# An antibody Fv against rice ATG8D, side chain by side chain

The starting design was an antibody Fv that sat across one face of rice autophagy-related protein 8D (ATG8D), with its CDR-H3 loop laid along the edge of a target strand. All structures and effects described here came from computational prediction, and none was confirmed by experiment.

Target: MKPRPFKEEFTLEERAKESAAMIASYPDRIPVIVEKFSRSNLPEMEKRKYLVPCNMPVGQFIFILRSRLHLSPGTALFVFVNNTLPQTAQLMGSVYESYKDEGDGFLYLCYSSEKTFG

Starting design: VH: QVQLVQSGAEVKKPGASVKVSCKGSGYNFIEYLIHWVRQAPGQRLEWIGEIYPFGSYIKYNQKFKGRVTLTVDISASTAYMELSSLRSEDTAVYYCARQSFREPELPFDIWGQGTLVTVSS VL: DVVMTQSPLSLPVTPGEPASISCRSSQSLVEIPGFIDLNWYLQKPGQSPQLLIYGVSNRFSGVPDRFSGSGSGTDFTLKISRVEAEDVGVYYCMQVLQGTFTFGQGTKVEIK

The two are predicted to dock like this:
């Protein structure tokens, strides 16, 4: 059974309060929600909420996500923010500042086995 | 068996340096930050700093900045803490502990067994 | 800098009776309800610390329900409803704010 999207499970007020509290405790990290593209056949992420060091490269975070999904080296994994593939050398903090949800303060990432959306 | 196993006790003279190791096993080492905490005899626990195994993310408690260096050898799944210019008040048990990126509300779920560092003349 | 002050520093108890440990911060930890990063650890004799309570009131996996946490603002409390022999050790509160981790001085709980 798929978990409900984070935005559907929690109100805007709840999400905004949580991200603000996370940043208050950890100002050098960014709050990230990672969710599977609904039509992808990849495993569901057991935990979707992350607090990521801002100076971590995107490619390194993707490597961590592959590990948590137990993906073999040949399995394709694409990570999207706002329907865009961020550059792997870009820092997660830079992605956060460019693409965070202005209402709730979270960065939303979506993962898929395919490079395209329908 | 998720565990952090630390190097053995050390006896040092004032002005020397010490390097304590912390080897992680039973889990994917790169999924966690490693923190260092010390406890002098009869004193409170004191946070020293944190390091992420990949990359350059390191944060030090300002009390120790300039005297402490945190490093990692990823191929050995081992973190290191080096403390220089030792003084008698640095006599303590030094712990490593891990923190997950995905469960940020759980700051330290697994701790090493501790390493006694004794600084005496 | 936030200073965490515990009381009492020594707490002799009779088995089966309740115990209460206070932790006070020198400044308010965050005004957002339910999102205060205040935690409790137990260090049993000869062992490394172990997590008991996180986020003020949440029991860590495997922690008995006789342990409960509460508080807000600057004042926080750990309660043990019925102390057992294995509960002896030093209890620490810890907070995370502005990327730093600060512990209280500890409360030694022992059987009298």
């Amino acid at each position: 059974m798929k978990p409900r999207p984070f935005k559907e499970e929690f109100t805007l007020e709840e999400r905004a309060k949580e991200s603000a509290a996370m940043i208050a405790s950890y100002p050098d990290r960014i709050p990230v929600i990672v969710e599977k593209f609904s039509r992808s056949n990849l495993p569901e992420m057991e935990k979707r909420k992350y607090l990521v060091p801002c100076n971590m490269p995107v490619g390194q975070f993707i490597f961590i996500l592959r590990s948590r999904l137990h993906l073999s080296p040949g399995t394709a994994l694409f990570v999207f923010v706002n329907n865009t593939l961020p550059q792997t050398a870009q820092l997660m903090g830079s992605v956060y500042e460019s693409y965070k949800d202005e209402g709730d303060g979270f960065l939303y990432l979506c993962y898929s086995s395919e490079k395209t959306f329908g | 068996q998720v565990q952090l196993v630390q190097s053995g006790a050390e006896v040092k003279k004032p002005g020397a340096s010490v390097k304590v190791s912390c080897k992680g096993s039973g889990y994917n080492f790169i999924e966690y930050l490693i923190h260092w905490v010390r406890q002098a005899p009869g004193q409170r626990l004191e946070w020293i700093g944190e390091i992420y195994p990949f990359g350059s993310y390191i944060k030090y408690n300002q009390k120790f900045k300039g005297r402490v260096t945190l490093t990692v050898d990823i191929s050995a799944s081992t973190a290191y803490m080096e403390l220089s210019s030792l003084r008698s008040e640095d006599t303590a048990v030094y712990y490593c502990a891990r923190q997950s990126f995905r469960e940020p509300e759980l700051p330290f779920d697994i701790w090493g067994q501790g390493t006694l560092v004794t600084v005496s003349s | 800098d936030v200073v965490m002050t515990q009381s009492p520093l020594s707490l002799p108890v009779t088995p089966g009776e309740p115990a209460s440990i206070s932790c006070r911060s020198s400044q308010s930890l965050v005004e957002i309800p339910g999102f205060i990063d205040l935690n409790w650890y137990l260090q049993k004799p000869g062992q490394s610390p172990q997590l008991l309570i996180y986020g003020v009131s949440n029991r860590f996996s495997g922690v008995p329900d006789r342990f409960s946490g509460s508080g807000s603002g600057t004042d926080f409390t750990l309660k043990i409803s019925r102390v057992e022999a294995e509960d002896v050790g030093v209890y620490y509160c810890m907070q995370v704010l502005q990327g730093t981790f600060t512990f209280g001085q500890g409360t030694k709980v022992e059987i009298k």

Numbering runs sequentially along each chain rather than by an antibody scheme. Binder residues are marked heavy or light, and all others belong to the target.

At the centre, heavy Phe101 paired its backbone with target Leu51 and rested its ring among Tyr50, Pro53, Met56 and Ile64. Nearby, target Arg29 formed a salt bridge with heavy Glu50, while heavy Gln99 hydrogen-bonded to both Arg29 and Tyr26. CDR-H1 and CDR-H2 reached the target helix bearing Phe63, Ser67 and Arg68. On the other flank, the light chain covered the helix from Lys17 to Ser25.

## CDR-H3 and the target's arginines

The first mutant, heavy R102F with light G99L, was predicted to weaken binding. Heavy Arg102 had lain against target Lys47, Tyr50 and Arg68, putting a positive charge in a positive neighbourhood. Phenylalanine removed that charge and traded Lys47 for Ile64. Light Leu99 kept the glycine's backbone hydrogen bond to Ser25 and added packing against Tyr26, Pro27 and Asp28. However, heavy Leu33 and heavy Gln99 both lost contact with Arg29. The new bulk may have disturbed that region, though neither replacement could be blamed alone.

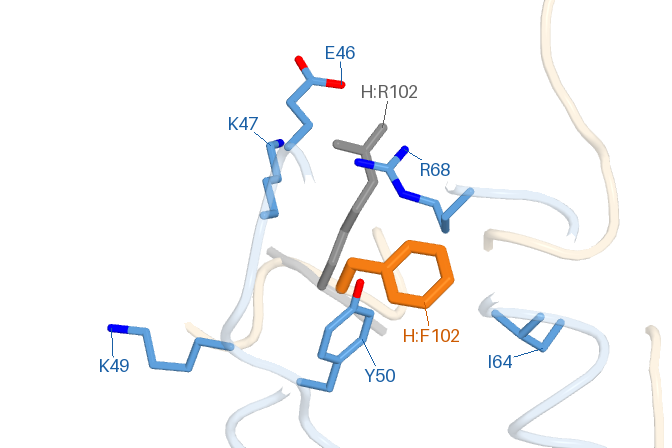
Heavy R102F near target Lys47, Tyr50, Ile64 and Arg68, with the old side chain in gray, the new one in orange and target residues in blue. In every panel, a dashed line is a polar contact in that particular model; the text goes by what most predictions agree on, which may be fewer bonds.

Heavy E31L/R102F left predicted binding about where it started. Heavy Leu31 still touched target Arg68, but gave up the glutamate's salt bridge to it and the hydrogen bond to Ser67. Heavy Phe102 kept the arginine's neighbours and added Ile64, while the backbone bond from heavy Phe101 to Leu51 disappeared. Relief of charge repulsion may have offset the lost polar contacts. The starting sequence remained the working design.

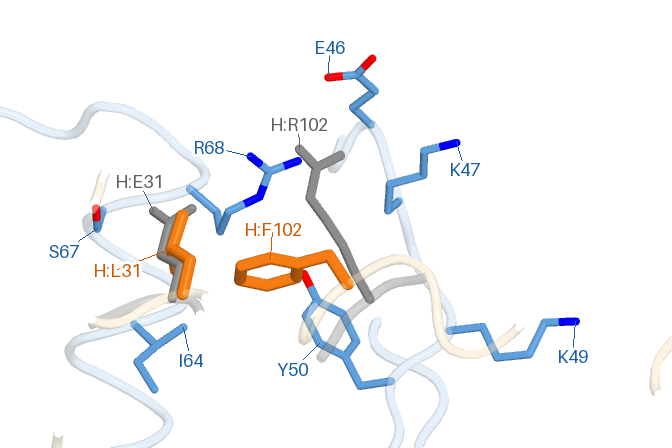
Heavy E31L/R102F beside target Lys47, Tyr50, Ile64, Ser67 and Arg68.

The single replacement heavy Q99Y was expected to hurt badly. Glutamine had linked target Tyr26 and Arg29 through hydrogen bonds, and with tyrosine there the Fv could not be placed reliably. A rigid aromatic ring probably could not reproduce the geometry of the slimmer, flexible amide.

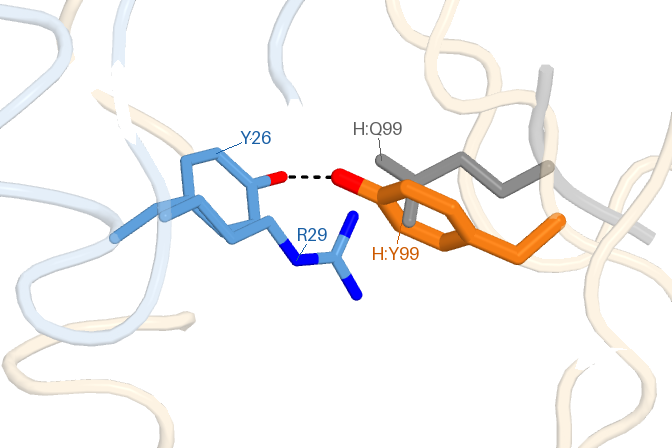
Heavy Q99Y with target Tyr26 and Arg29.

A large loss of binding was also predicted for heavy I30N/Y57L/Q99L with light I32F. Heavy Asn30 still met target Phe63, heavy Leu57 kept Pro53 and Asn55 while adding Met56, and light Phe32 stayed on Lys17 and Ala21, exchanging Ala20 for Glu18. Heavy Leu99, whose side chain cannot form hydrogen bonds, only grazed Tyr26 and Arg29. Given the tyrosine result, losing the glutamine was the likeliest cause, although the other replacements may have contributed.

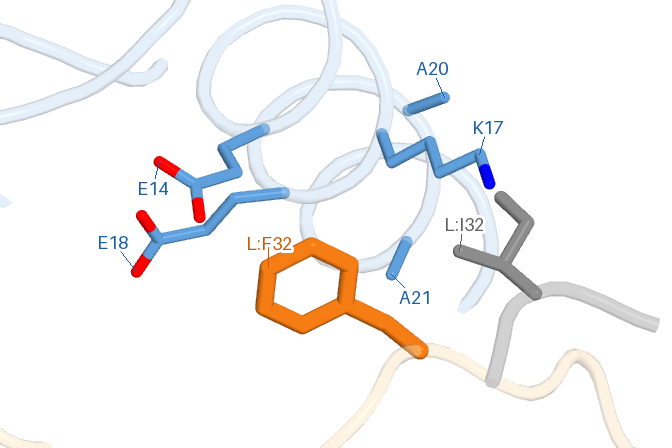
Light I32F against target Lys17, Glu18, Ala20 and Ala21.

## CDR-H1, CDR-H2 and the basic patch

Heavy I30Y/Y57S was expected neither to help nor to hurt. Where isoleucine had touched only target Phe63, heavy Tyr30 extended to Ile64 and hydrogen-bonded to Ser67. Heavy Ser57, meanwhile, surrendered the tyrosine's packing on Pro53 and scarcely reached Asn55. A gain on one loop may have cancelled a loss on the other, and neither replacement was kept.

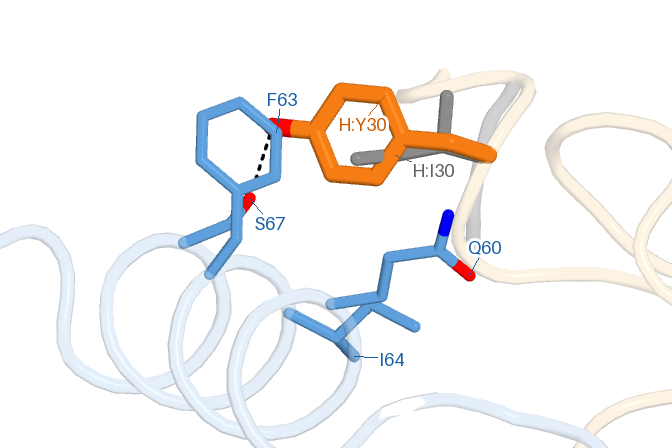
Heavy I30Y along target Gln60, Phe63, Ile64 and Ser67.

With heavy E31L/E50Y, binding was predicted to weaken sharply. The pair removed the acidic partners of both target Arg68 and Arg29, and no dependable bound arrangement emerged. Because heavy E31L had been tolerated alongside heavy R102F, suspicion fell mainly on the lost bridge to Arg29, or on losing both bridges at once.

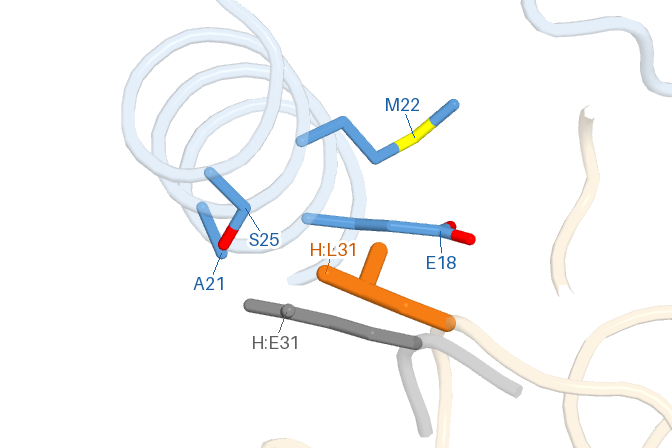
Heavy E31L, with the old binder laid onto the new pose, near target Glu18, Ala21, Met22 and Ser25.

Heavy R102S with light Q98N was predicted to strengthen binding. Heavy Ser102 stayed against target Lys47 and Tyr50 and hydrogen-bonded to Arg68, where arginine had presented a like charge. Light Asn98 simply preserved the backbone bond to Ala24. The contacts thus pointed to relief of repulsion in this basic patch, without separating the two replacements. Both entered the working design.

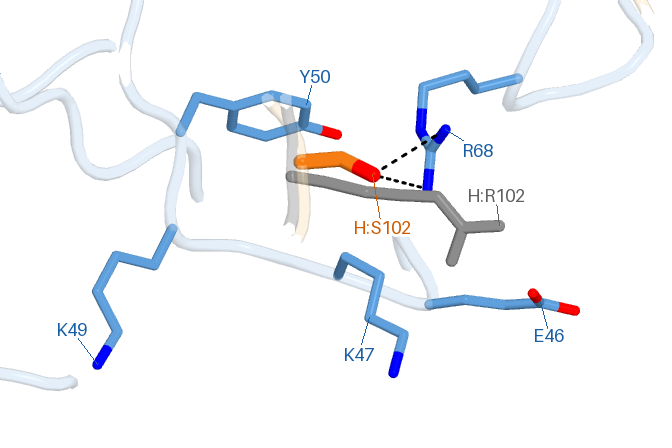
Heavy R102S among target Lys47, Lys49, Tyr50 and Arg68.

## The flanks of the site

Light P33E/F101V was expected to hurt and was set aside. Light Glu33 made a salt bridge with target Lys17, which proline had only brushed, but it also came close to the negative charge of Glu13. Light Val101 lost the phenylalanine's packing on Tyr26, and the bridge from heavy Lys59 to Asp28 went too. The new ion pair apparently did not cover these costs.

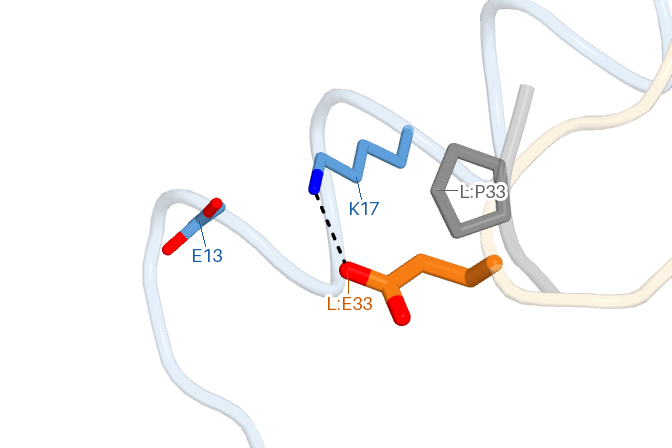
Light P33E with target Glu13 and Lys17.

Little change in binding was predicted for heavy F54S. The ring had rested on target Gln60 and Phe63, whereas serine offered a hydrogen bond to Gln60. Either kind of contact seemed adequate here, and the working design kept its phenylalanine.

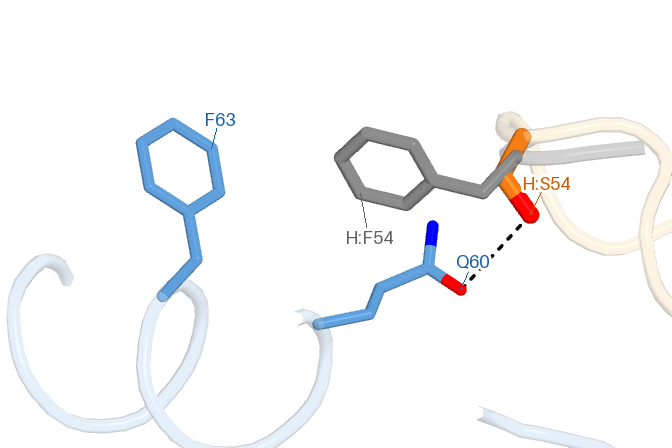
Heavy F54S next to target Gln60 and Phe63.

## The central strand and its surroundings

Heavy S102Y with light N98Q was predicted to bind about as well as the working design, which stayed unchanged. Heavy Tyr102 retained the serine's contacts, including the hydrogen bond to target Arg68, and also leaned on that arginine. Light Gln98 made backbone bonds to Ala24 and Ser25. Since this mutant differed from the start only at heavy position 102, it supported the idea that removing the binder's arginine had driven the earlier gain.

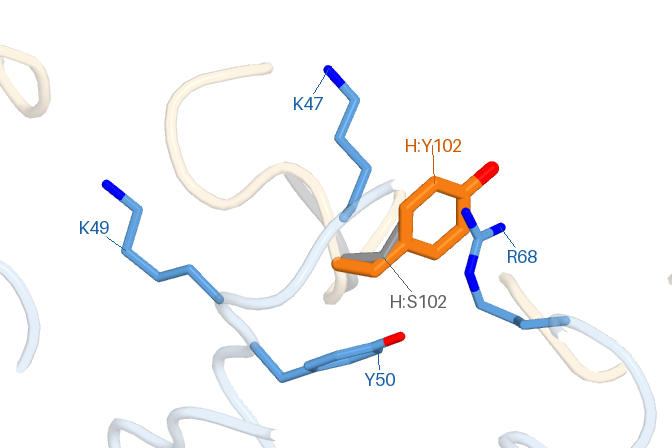
Heavy S102Y among target Lys47, Lys49, Tyr50 and Arg68.

Combining heavy F101Y with light E31I/I32S/D37V was expected to help, and this mutant became the working design. Heavy Tyr101 held the backbone pairing with target Leu51 and the packing on Met56 and Ile64, and added Pro53. Light Val37 settled against Tyr26, which aspartate had hardly touched. Light Ser32 met Lys17 instead of Ala20 and Ala21, while light position 31 made no lasting contact before or after. Tyr26 also gained packing from light Phe35 and a hydrogen bond to the backbone of heavy Pro104. Better enclosure of that tyrosine was a plausible explanation, but no single replacement could take the credit.

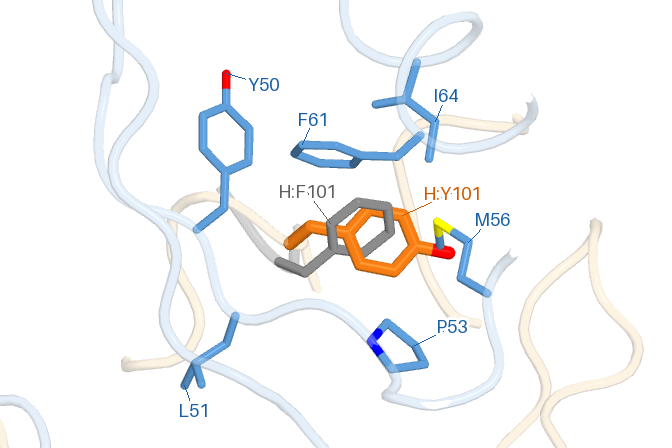
Heavy F101Y with target Tyr50, Leu51, Pro53, Met56 and Ile64.

Heavy E31Y/S102M/P107L with light G34K was predicted to weaken binding greatly, and it gave no trustworthy model of the complex. It removed the salt bridge from heavy Glu31 and the hydrogen bond from heavy Ser102, both directed at target Arg68. Heavy Pro107 had only skimmed Tyr26, as light Gly34 had Glu18 and Lys49, but proline and glycine often set a loop's shape. Lost polar contacts, altered loops or both could have been responsible.

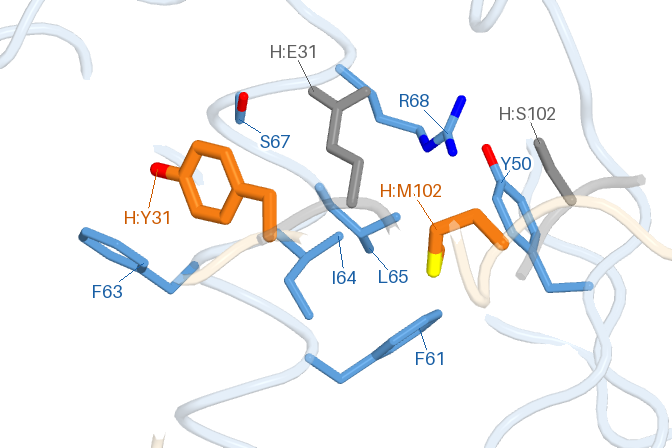
Heavy E31Y/S102M near target Tyr50, Phe63, Ile64, Ser67 and Arg68.

Heavy L33F made no appreciable difference to predicted binding and was not retained. The ring kept the leucine's contact with target Arg29 and reached Pro53, but in the same loop heavy Ile30 lost Ile64 and heavy Glu31 lost Ser67. The larger side chain appeared to fit at its neighbours' expense.

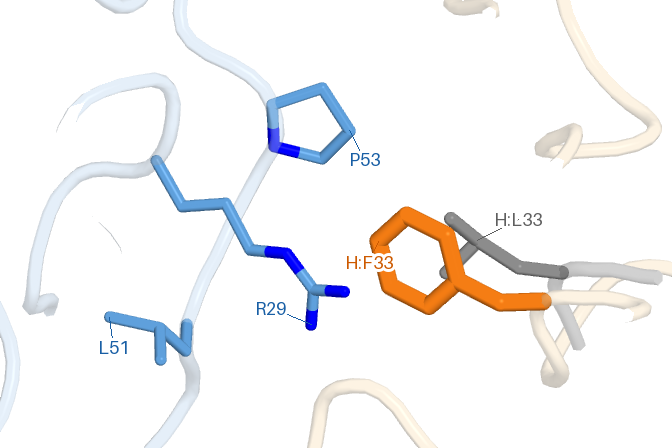
Heavy L33F beside target Arg29, Leu51 and Pro53.

For heavy Y101F/S102W with light V37S/F101Y, the expected effect was again neutral, so the working design stood. Heavy Phe101 kept the Leu51 pairing but let go of Pro53, and heavy Trp102 lay against Lys47, Tyr50 and Arg68 without the serine's hydrogen bond. Light Ser37 largely withdrew from Tyr26, while light Tyr101 stayed on it and added a hydrogen bond to Arg29. These gains and losses may have balanced, and heavy position 102 evidently had room for a large uncharged residue.

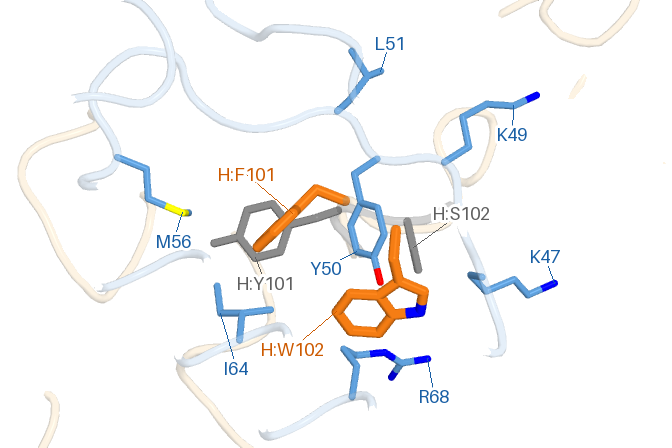
Heavy Y101F/S102W among target Lys47, Tyr50, Leu51, Met56, Ile64 and Arg68.

## Around target Tyr26 and Met56

Light V37W was predicted to leave binding essentially unchanged. Tryptophan spread from target Tyr26 onto Met22 and Ser25, but light Phe35 lost its own contacts with Met22 and Tyr26. One binder ring seemed merely to take over surface from another, and the valine stayed.

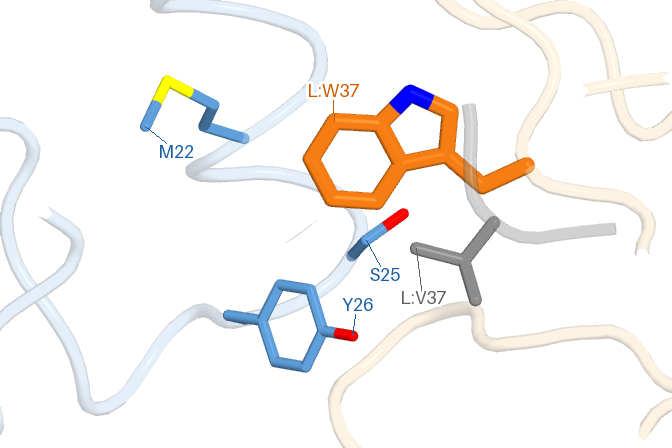
Light V37W against target Met22, Ser25 and Tyr26.

Heavy Y52T was expected to help slightly and was carried forward. Tyrosine had packed against target Met56 and Ile64, whereas threonine made only glancing contact with Pro53 and Met56, so its own contacts did not explain the gain. Heavy Ser56 acquired a hydrogen bond to Gln60, and heavy Ile30 exchanged Ile64 for Ser67, perhaps because the smaller residue let the loops settle differently.

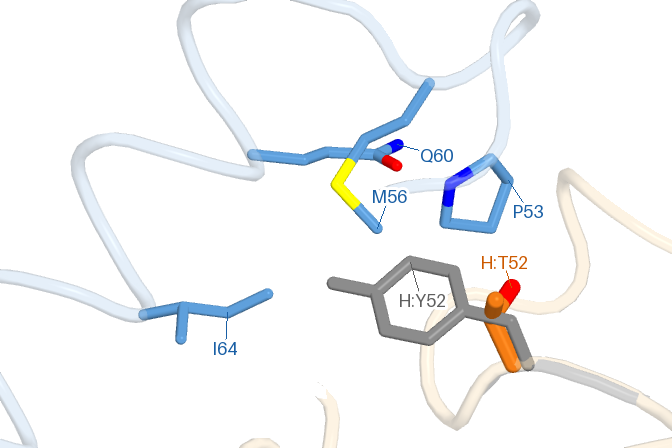
Heavy Y52T near target Pro53, Met56, Gln60 and Ile64.

## The whole interface

The best design of the series carried heavy Y52T/F101Y/R102S and light E31I/I32S/D37V/Q98N. It was predicted to bind far more strongly than the start, and its interface was modelled with confidence.

Final design: VH: QVQLVQSGAEVKKPGASVKVSCKGSGYNFIEYLIHWVRQAPGQRLEWIGEITPFGSYIKYNQKFKGRVTLTVDISASTAYMELSSLRSEDTAVYYCARQSYSEPELPFDIWGQGTLVTVSS VL: DVVMTQSPLSLPVTPGEPASISCRSSQSLVISPGFIVLNWYLQKPGQSPQLLIYGVSNRFSGVPDRFSGSGSGTDFTLKISRVEAEDVGVYYCMQVLNGTFTFGQGTKVEIK

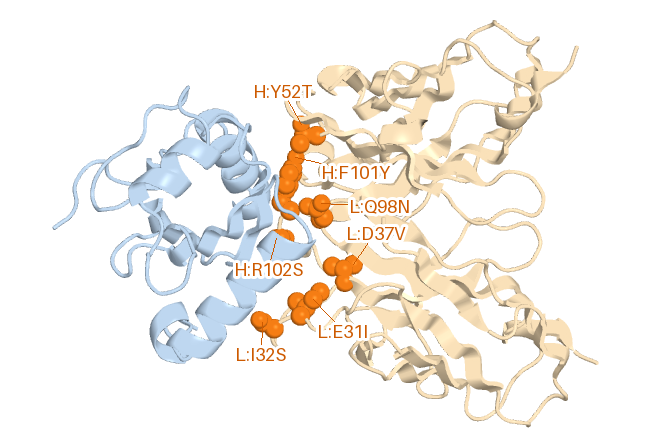
The final complex, with the target in pale blue, the binder in pale orange and side chains that differ from the start as orange spheres.

The predictions favored an aromatic residue at heavy 101, either tyrosine or phenylalanine, lying on target Met56 and Ile64 with its backbone paired to Leu51. They also favored a polar network around Arg29, supplied by heavy Gln99 and, on less direct evidence, heavy Glu50. In the best design, Tyr26 was surrounded by nonpolar side chains at light positions 35, 37, 96 and 101, while the CDR-L3 backbone held Ala24 and Ser25. The basic patch of Lys47 and Arg68 was met by heavy Glu103 and heavy Glu31, and it suited an uncharged hydrogen-bonding residue such as serine or tyrosine at heavy 102.

Large rings appeared dispensable at heavy 52 and heavy 54, and extra bulk at heavy 33 or light 37 brought no predicted benefit. The predictions argued against arginine at heavy 102, against tyrosine or leucine at heavy 99, and against stripping the acidic partners from both target arginines together.